User: The target is a dTMP kinase from Caudoviricetes, with this sequence: MIQKQPNYILVEGPDGSGKTTAATALAEILQKRRKNVVRMREPGGTPIAEHLRSVILGTDYLRLSESEEITPLAEMFMLLAARTQSMACVKRLIEAQPDTFVIADRGFPSTFAYQVCDSQTEQVYENTWQMLAPQSRLSILLDVSYDVSCERRKQREGFADRIEQRLTEEKFNEMRNRYTQVPGGYDLVINTDNLSVSDVTRQILGYIFNESQPVRTSNA

The starting design is a 68-residue minibinder: MRPSILDYAEAIARRMEASGGRGTAEDRELLFFALNSLLYQGFDDYEDEIRALYKFLSEEERRILLSQ

The predicted pose of the binder on its target:
């Protein structure tokens, strides 16, 4: 049985959820507590994963100049391959340096939220994620409403990529809904609509450093 | 503040250098991961320190790392 690493932190969420800002703040706090911290982007991190990333994101000159489109299934398989490669490396890093925190900005849940578009892609994800599951221990969803996401995206340096700028409320809510339906779920779900970065990072740190995990007193 | 991941990368490099520069395949993979993380985050104040570690990667690994 593969032993899980409590120092791997997966941070997920829609654009504007505060994901990158919270990950940055969390990394700074952990560094001040003299922890080793590695931040990673997904897909990416290893030579193979970075090559796949360049194909998927369309930054490979050959792909752009040839005008070939990636089919939804091909895109999903390349993302799954890249994430699988990256997760194997993360596991080795944590095994070699158990006190190192790895904070990942996106991972497998992003593939479900953004790339599942029909029953075929959904079934591929459902049939593959369980084969990969033993790699991470802590996953966090930072949820956000459309209106708050839009406001945060507009206020943050005034810059957003074209995909984010064209995201309709309907498409955002479809993606947001898929995030909540991700197979396997999350360890922690935080709606950030009314929370500061400090509030969000405090909750995450409390989960990480809980001296005892008190039984949730909720009777729900 | 100096990023902790740079200290980690330098520790790997010292291990590789102590073994005659060959290191393990795992050492090179972890070094690539650390350097990729550093470049992703953009630590311009430490560019010289980061660049000094490239010699521990293969030529192909360096090409991939720097293509972005």
């Amino acid at each position: 049985m593969i032993q899980k690493q409590p120092n791997y932190i997966l941070v997920e969420g829609p654009d504007g959820s505060g994901k990158t800002t919270a990950a940055t703040a969390l990394a700074e706090i952990l560094q001040k507590r003299r922890k080793n911290v590695v931040r990673m982007r997904e897909p990416g991190g290893t030579p193979i994963a970075e090559h796949l990333r360049s194909v998927i994101l369309g930054t490979d000159y050959l792909r752009l100049s040839e005008s070939e489109e990636i089919t939804p299934l091909a895109e999903m398989f390349m993302l799954l391959a890249a994430r699988t490669q990256s997760m194997a490396c993360v596991k080795r890093l944590i095994e070699a340096q158990p006190d190192t925190f790895v904070i990942a900005d996106r991972g497998f849940p992003s593939t479900f939220a953004y790339q599942v578009c029909d029953s075929q892609t959904e079934q591929v994800y459902e049939n593959t994620w369980q084969m990969l599951a033993p790699q991470s221990r802590l996953s966090i969803l930072l949820d956000v409403s459309y209106d708050v996401s839009c406001e945060r995206r507009k206020q943050r340096e005034g810059f957003a990529d074209r995909i984010e700028q064209r995201l309709t409320e309907e498409k955002f809510n479809e993606m947001r809904n898929r995030y909540t339906q991700v197979p396997g779920g999350y360890d922690l779900v935080i709606n950030t609509d009314n929370l500061s970065v400090s509030d969000v990072t405090r909750q995450i740190l409390g989960y990480i450093f809980n001296e005892s995990q008190p039984v949730r007193t909720s009777n729900a | 503040m100096r990023p902790s991941i740079l200290d980690y990368a330098e520790a790997i490099a010292r291990r590789m250098e102590a073994s005659g520069g060959r290191g393990t395949a795992e050492d090179r993979e972890l070094l690539f991961f650390a350097l990729n993380s550093l470049l992703y985050q953009g630590f311009d104040d430490y560019e010289d320190e980061i660049r000094a570690l490239y010699k521990f990667l293969s030529e192909e690994e360096r090409r991939i790392l720097l293509s972005q």

Where does it sit on the target?

Advisor: The binder's helix 2 lies across a target strand, loop and helix. Binder Phe33 settles among target Val38, Met40, Gly45, Cys89, Val90 and Leu93, a largely nonpolar patch bordered by target Arg39, Arg41 and Arg92. From helix 1, binder Ile5 meets target Val38, and binder Tyr8 meets target Leu93 and Gln97. All structures and outcomes here are computed predictions, untested by experiment.

User: Binder Glu29, in helix 2, touches target Cys89 and forms a salt bridge with Arg92, while binder Glu61, in helix 4, grazes target Pro47. Hypothetically, would Glu29→Phe + Glu61→Tyr make binding worse or better?

Advisor: Far worse, by prediction. The variant cannot be placed reliably on the target, so there are no contacts to explain why. The parent, meaning the best design so far, remains the starting one.

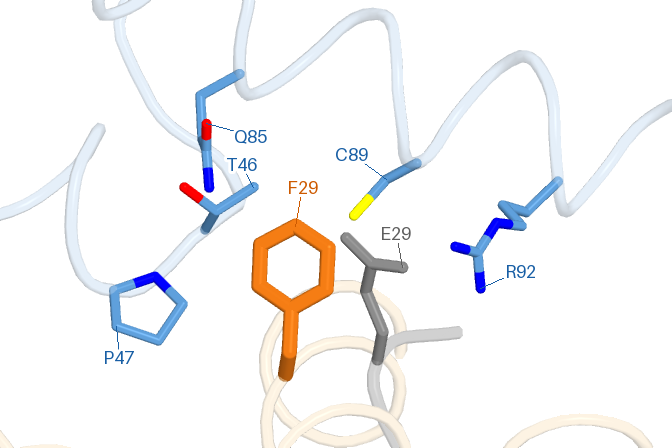
Glu29→Phe near target Cys89 and Arg92, with the old side chain gray, the new one orange and target residues blue. Only one of the repeated predictions is pictured each time, with dashes for its possible hydrogen bonds; the text follows the consensus of the predictions, so the two can differ.

User: Binder Ala11, in helix 1, has no stable target contact, and binder Tyr40, in helix 2, rests against target Met40 and Arg41. Assuming Ala11→Ser + Tyr40→Asn were built, would it beat the parent?

Advisor: Probably not; they are predicted to be about even. Ser11 stays off the target, and Asn40 only brushes target Arg39 and Arg41, suggesting that the tyrosine ring adds little.

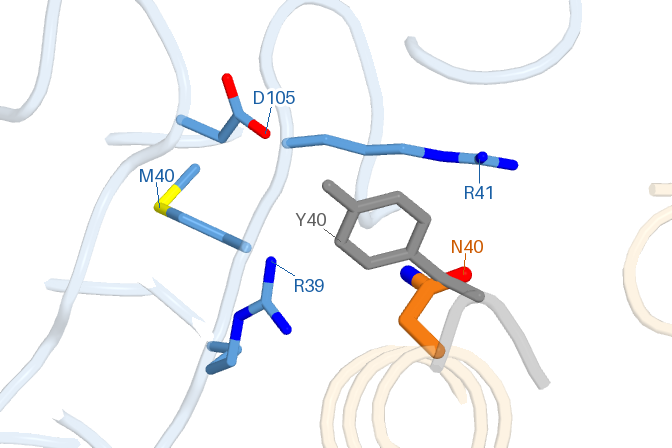
Tyr40→Asn beside target Arg39, Met40 and Arg41.

User: In short, what is the expected effect of Glu29→Asp, which shortens the binder side chain paired with target Arg92?

Advisor: Essentially no effect on binding is expected. Asp29 makes only glancing contact with target Pro47, Cys89 and Arg92, so this salt bridge looks dispensable.

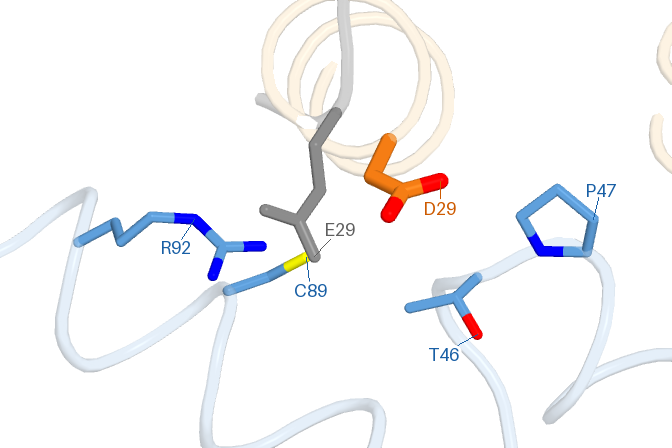
Glu29→Asp with target Thr46, Pro47, Cys89 and Arg92.

User: Characterise the effect of Glu61→Trp, where the binder only just reaches target Pro47.

Advisor: Neutral: predicted binding is about the same. Trp61 lies against the proline, but this peripheral contact seems to be worth little.

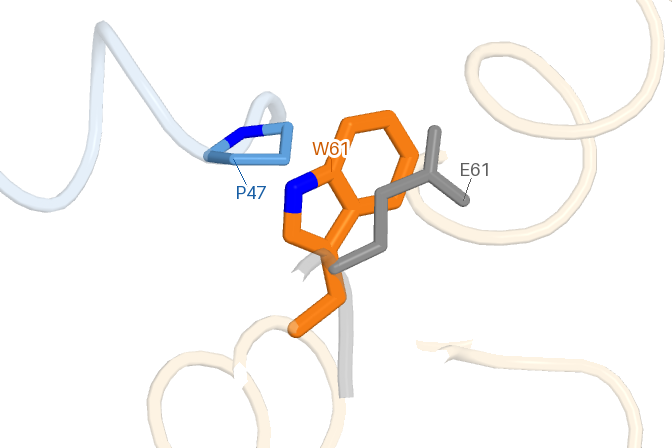
Glu61→Trp next to target Pro47.

User: True or false: Glu61→Leu, at that same position near target Pro47, would favor binding.

Advisor: False; modelled binding is about unchanged. Leu61 also meets the proline, so neither an aromatic nor an aliphatic contact appears to pay here. The starting design is still the parent.

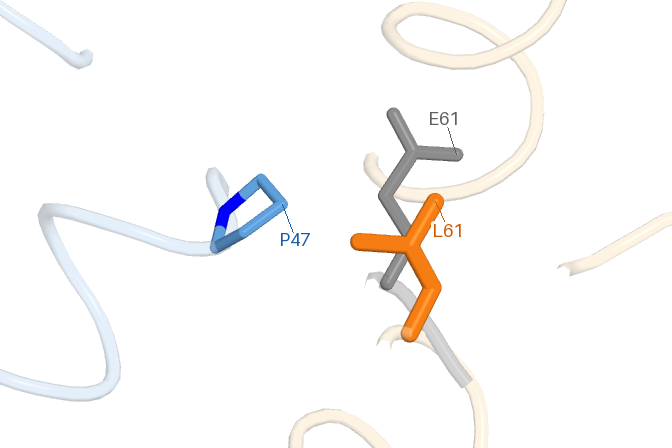
Glu61→Leu next to target Pro47.

User: Is Tyr40→Ile, replacing the binder ring that lies on target Met40 and Arg41, harmful or helpful?

Advisor: Helpful, apparently, with a large predicted gain. Ile40 sits against target Arg39 and Met40. Elsewhere, binder Ile5 reaches target Leu93, binder Tyr8 reaches target Ala96, and binder Glu26 takes over from Glu29 in the salt bridge to target Arg92. Since the asparagine variant brings no gain, a compact nonpolar side chain probably matters more than simply removing the ring. This variant becomes the parent.

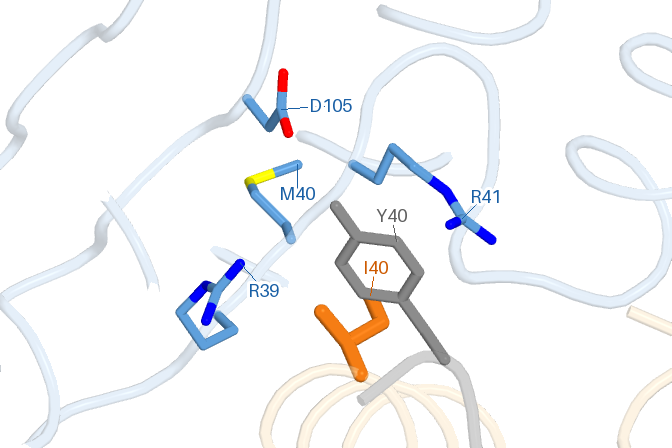
Tyr40→Ile beside target Arg39, Met40 and Arg41.

User: Binder Ile5 now touches target Leu93, and binder Gln41, in helix 2, hydrogen-bonds to target Arg39 and the Thr24 backbone. Would Ile5→Val + Gln41→Met make binding worse or better?

Advisor: Worse, the predictions say. Val5 contacts target Val38 instead, and Met41 leans on target Val37 and Arg39 without the hydrogen bonds. Either the lost polar contacts or the shifted helix 1 packing could be responsible.

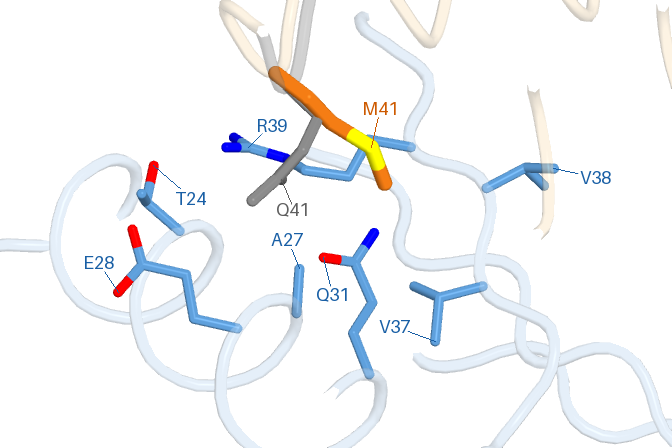
Gln41→Met among target Thr24, Val37 and Arg39.

User: In the parent, binder Glu29 touches target Thr46 and Cys89 and hydrogen-bonds to Gln85, while binder Gln41 bonds to target Thr24 and Arg39. If Glu29→Met + Gln41→Ser were built, would it beat the parent?

Advisor: Most likely, yes; predicted binding improves. Met29 fits against target Thr46, Gln85 and Cys89, and Ser41 hydrogen-bonds to the backbone of target Arg39. Binder Ser4 also gains hydrogen bonds to target Gln97 and Thr100. Methionine may be easier to bury than a charge, and serine may suit the strand's edge, but neither is tried alone. Both are carried forward.

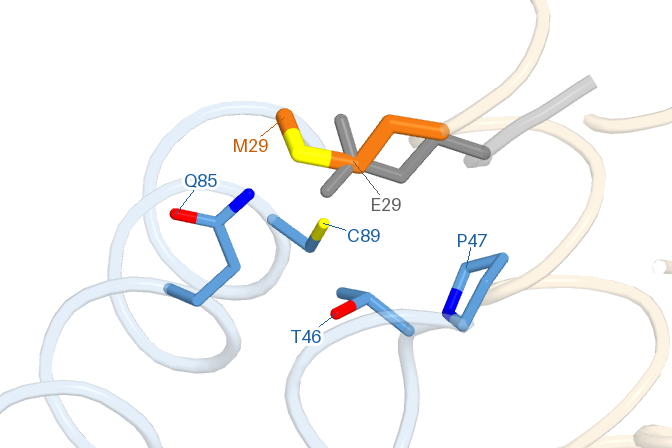
Glu29→Met with target Thr46, Gln85 and Cys89.

User: Binder Ile5 contacts target Val38 and Leu93, and binder Ile40 contacts target Arg39. Briefly, what is the expected effect of Ile5→Tyr + Ile40→Phe?

Advisor: It is expected to diminish binding greatly. Tyr5 keeps the same neighbors, while Phe40 touches target Arg41 and makes a backbone hydrogen bond to Arg39. However, binder Ser4 and Ser41 lose the hydrogen bonds just described. One or both rings may be too bulky for the binder to seat closely.

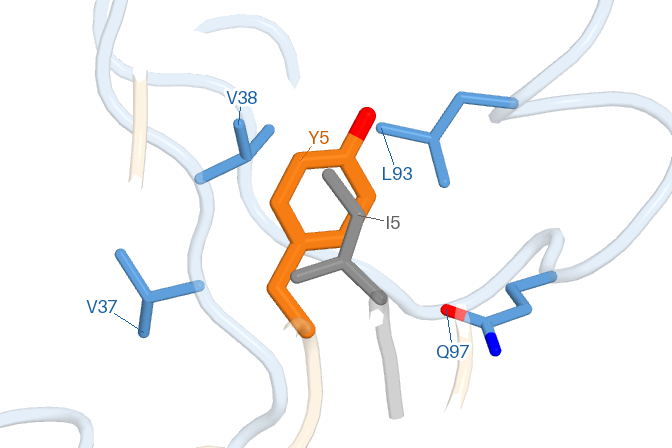
Ile5→Tyr near target Val38, Leu93 and Gln97.

User: Binder Ser37, in helix 2, skims target Val38, Arg39 and Met40, and binder Phe43, in a loop, skims target Gln31 and Val37. Characterise Ser37→Ala + Phe43→Gly.

Advisor: Neutral: computed binding hardly changes. Ala37 stays lightly in touch with target Val38 and Arg39, and Gly43 has no lasting contact. Neither original side chain seems to contribute much, and the parent is kept.

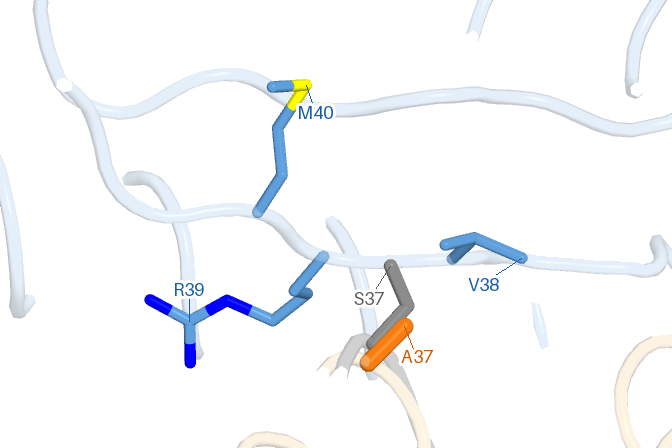
Ser37→Ala beside target Val38, Arg39 and Met40.

User: Binder Tyr8 covers target Leu93 and Ala96. True or false: relative to the parent, Tyr8→Leu would favor binding.

Advisor: False; it is predicted to disfavor binding strongly. Leu8 scarcely reaches target Leu93 and no longer meets Ala96. As this is the only mutation, the loss traces to position 8. Being nonpolar is apparently not enough, and the ring's reach and broad face are probably what cover this target helix.

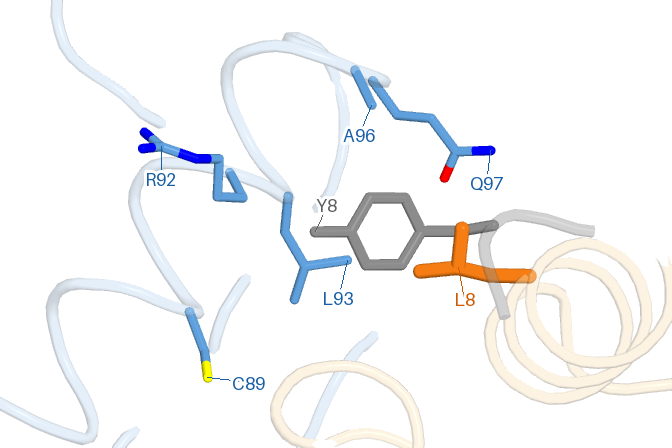
Tyr8→Leu facing target Leu93, Ala96 and Gln97.

User: In helix 2, binder Phe32 lies over target Gly45, Thr46, Pro47 and Glu50, and binder Asn36 grazes target Gly45 and Glu50. Is Phe32→Tyr + Asn36→Thr harmful or helpful?

Advisor: Helpful, according to the predictions. Tyr32 keeps the same partners, and Thr36 nestles against target Arg41 and Gly45. Binder Ile40 also gains contact with target Arg41. Threonine's branched side chain may fill the space more snugly, though the tyrosine hydroxyl could contribute too. Both mutations join the parent.

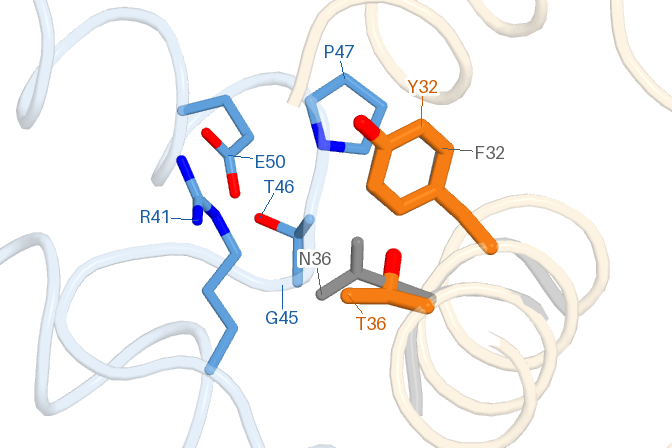
Phe32→Tyr + Asn36→Thr with target Arg41, Gly45, Thr46, Pro47 and Glu50.

User: Binder Tyr8 still covers target Leu93 and Ala96, and binder Glu26, in helix 2, forms a salt bridge with target Arg92. Hypothetically, would Tyr8→Ile + Glu26→Arg bind worse or better?

Advisor: Much worse, as modelled. Ile8 touches target Gln97 instead, and Arg26 puts a positive charge beside target Arg92. Removing the ring is already costly in the leucine variant, and repulsion plausibly adds to the damage, though its share is unknown.

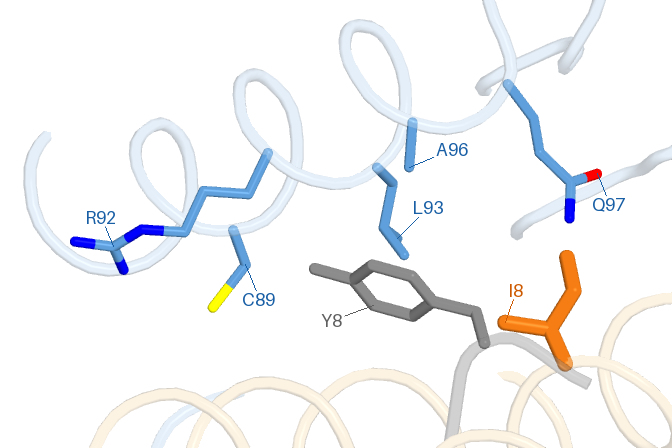
Tyr8→Ile facing target Leu93, Ala96 and Gln97.

User: Binder Arg2, in the opening loop, brushes target Asn36, and binder Met29 rests on target Thr46 and Cys89. Assuming Arg2→Ala + Met29→Gln were built, would it beat the parent?

Advisor: Probably not; it is predicted to fall short. Ala2 has no stable contact, Gln29 keeps methionine's partners, and binder Ser4 loses its hydrogen bonds to target Gln97 and Thr100. The cause could be a loosened amino terminus or a more polar side chain at position 29.

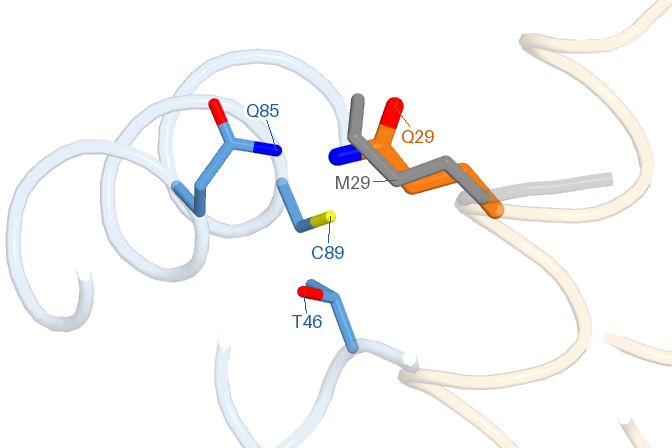
Met29→Gln with target Thr46, Gln85 and Cys89.

User: Binder Ser4, in helix 1, hydrogen-bonds to target Asn36, Gln97 and Thr100. Binder Leu30, in helix 2, touches target Cys89 and Arg92. What is the expected effect of Ser4→Gln + Leu30→Gln?

Advisor: It is expected to diminish binding. Gln4 touches target Asn36 but makes none of serine's hydrogen bonds, perhaps because it is too long. Gln30 keeps leucine's neighbors and adds a hydrogen bond to the target Cys89 backbone, while helix 1 loses some packing on target Leu93 and Ala96. Either mutation could be to blame.

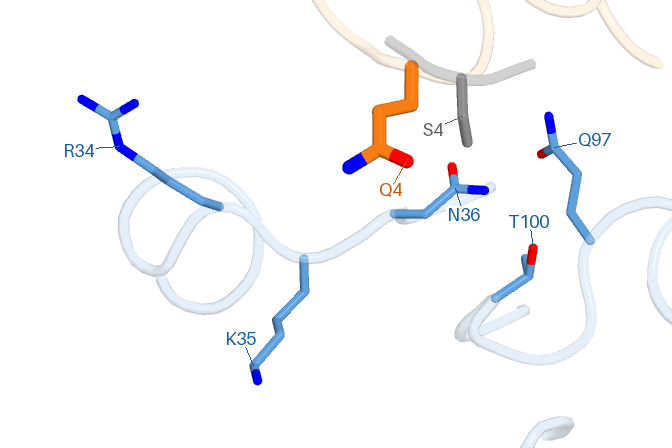
Ser4→Gln among target Asn36, Gln97 and Thr100.

User: Binder Glu26 pairs with target Arg92, and binder Glu60, in helix 4, just reaches target His51. Characterise Glu26→Gln + Glu60→Val.

Advisor: Unfavorable: predicted binding suffers badly. Gln26 hydrogen-bonds to target Arg92 without the charge pairing, Val60 has no persistent contact, and binder Ile64 comes away from target Glu50 and His51. The lost salt bridge is a plausible cause, but so is a shift in helix 4.

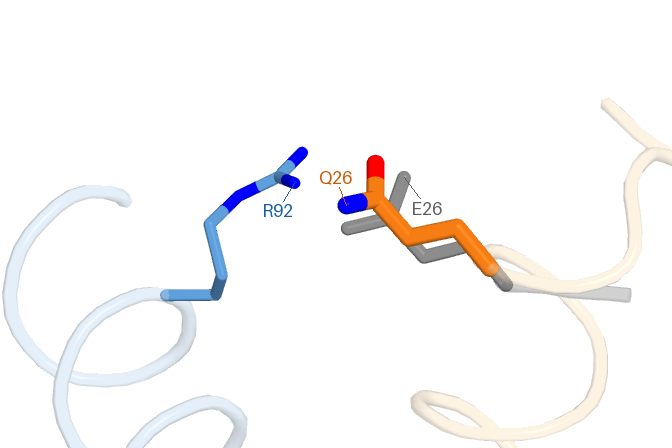
Glu26→Gln beside target Arg92.

User: Which design comes out best, and what does this target want from a binder?

Advisor: The best carries Glu29→Met + Phe32→Tyr + Asn36→Thr + Tyr40→Ile + Gln41→Ser. It is predicted to bind far better than the start, with a confidently modelled interface. Its sequence is: MRPSILDYAEAIARRMEASGGRGTAEDRMLLYFALTSLLISGFDDYEDEIRALYKFLSEEERRILLSQ

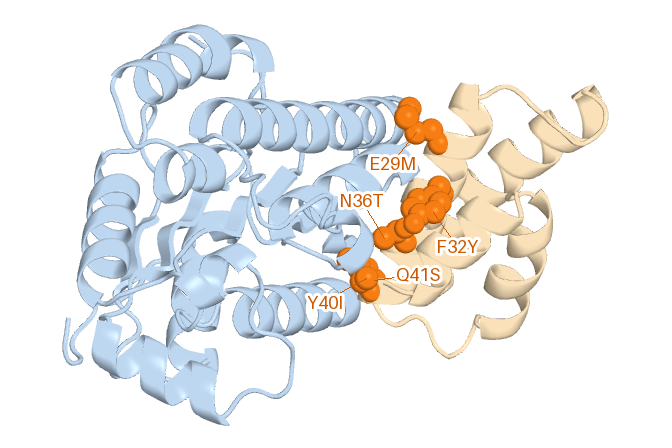
The final complex, with the target pale blue, the binder pale orange and side chains that differ from the start as orange spheres.

Along binder helix 2, the predictions favor a compact nonpolar side chain at position 40, where isoleucine against target Arg39, Met40 and Arg41 gives the clearest gain. They also favor binder Met29 with Ser41, and Tyr32 with Thr36, each supported only as a pair. Binder Phe33 occupies the central nonpolar patch, though no variant probes it.

On helix 1, they favor keeping binder Tyr8 over target Leu93 and Ala96. Less certainly, because the mutations come in pairs, they favor a small hydrogen-bonding serine at binder position 4, isoleucine at 5 and, on helix 2, a negative charge at 26 opposite target Arg92.

They argue against shrinking binder Tyr8 to an aliphatic residue and, with the same caution about pairs, against rings at binder positions 5, 29 and 40 or a neutral or positive residue at 26. Extra packing from binder position 61 onto target Pro47 brings no predicted benefit.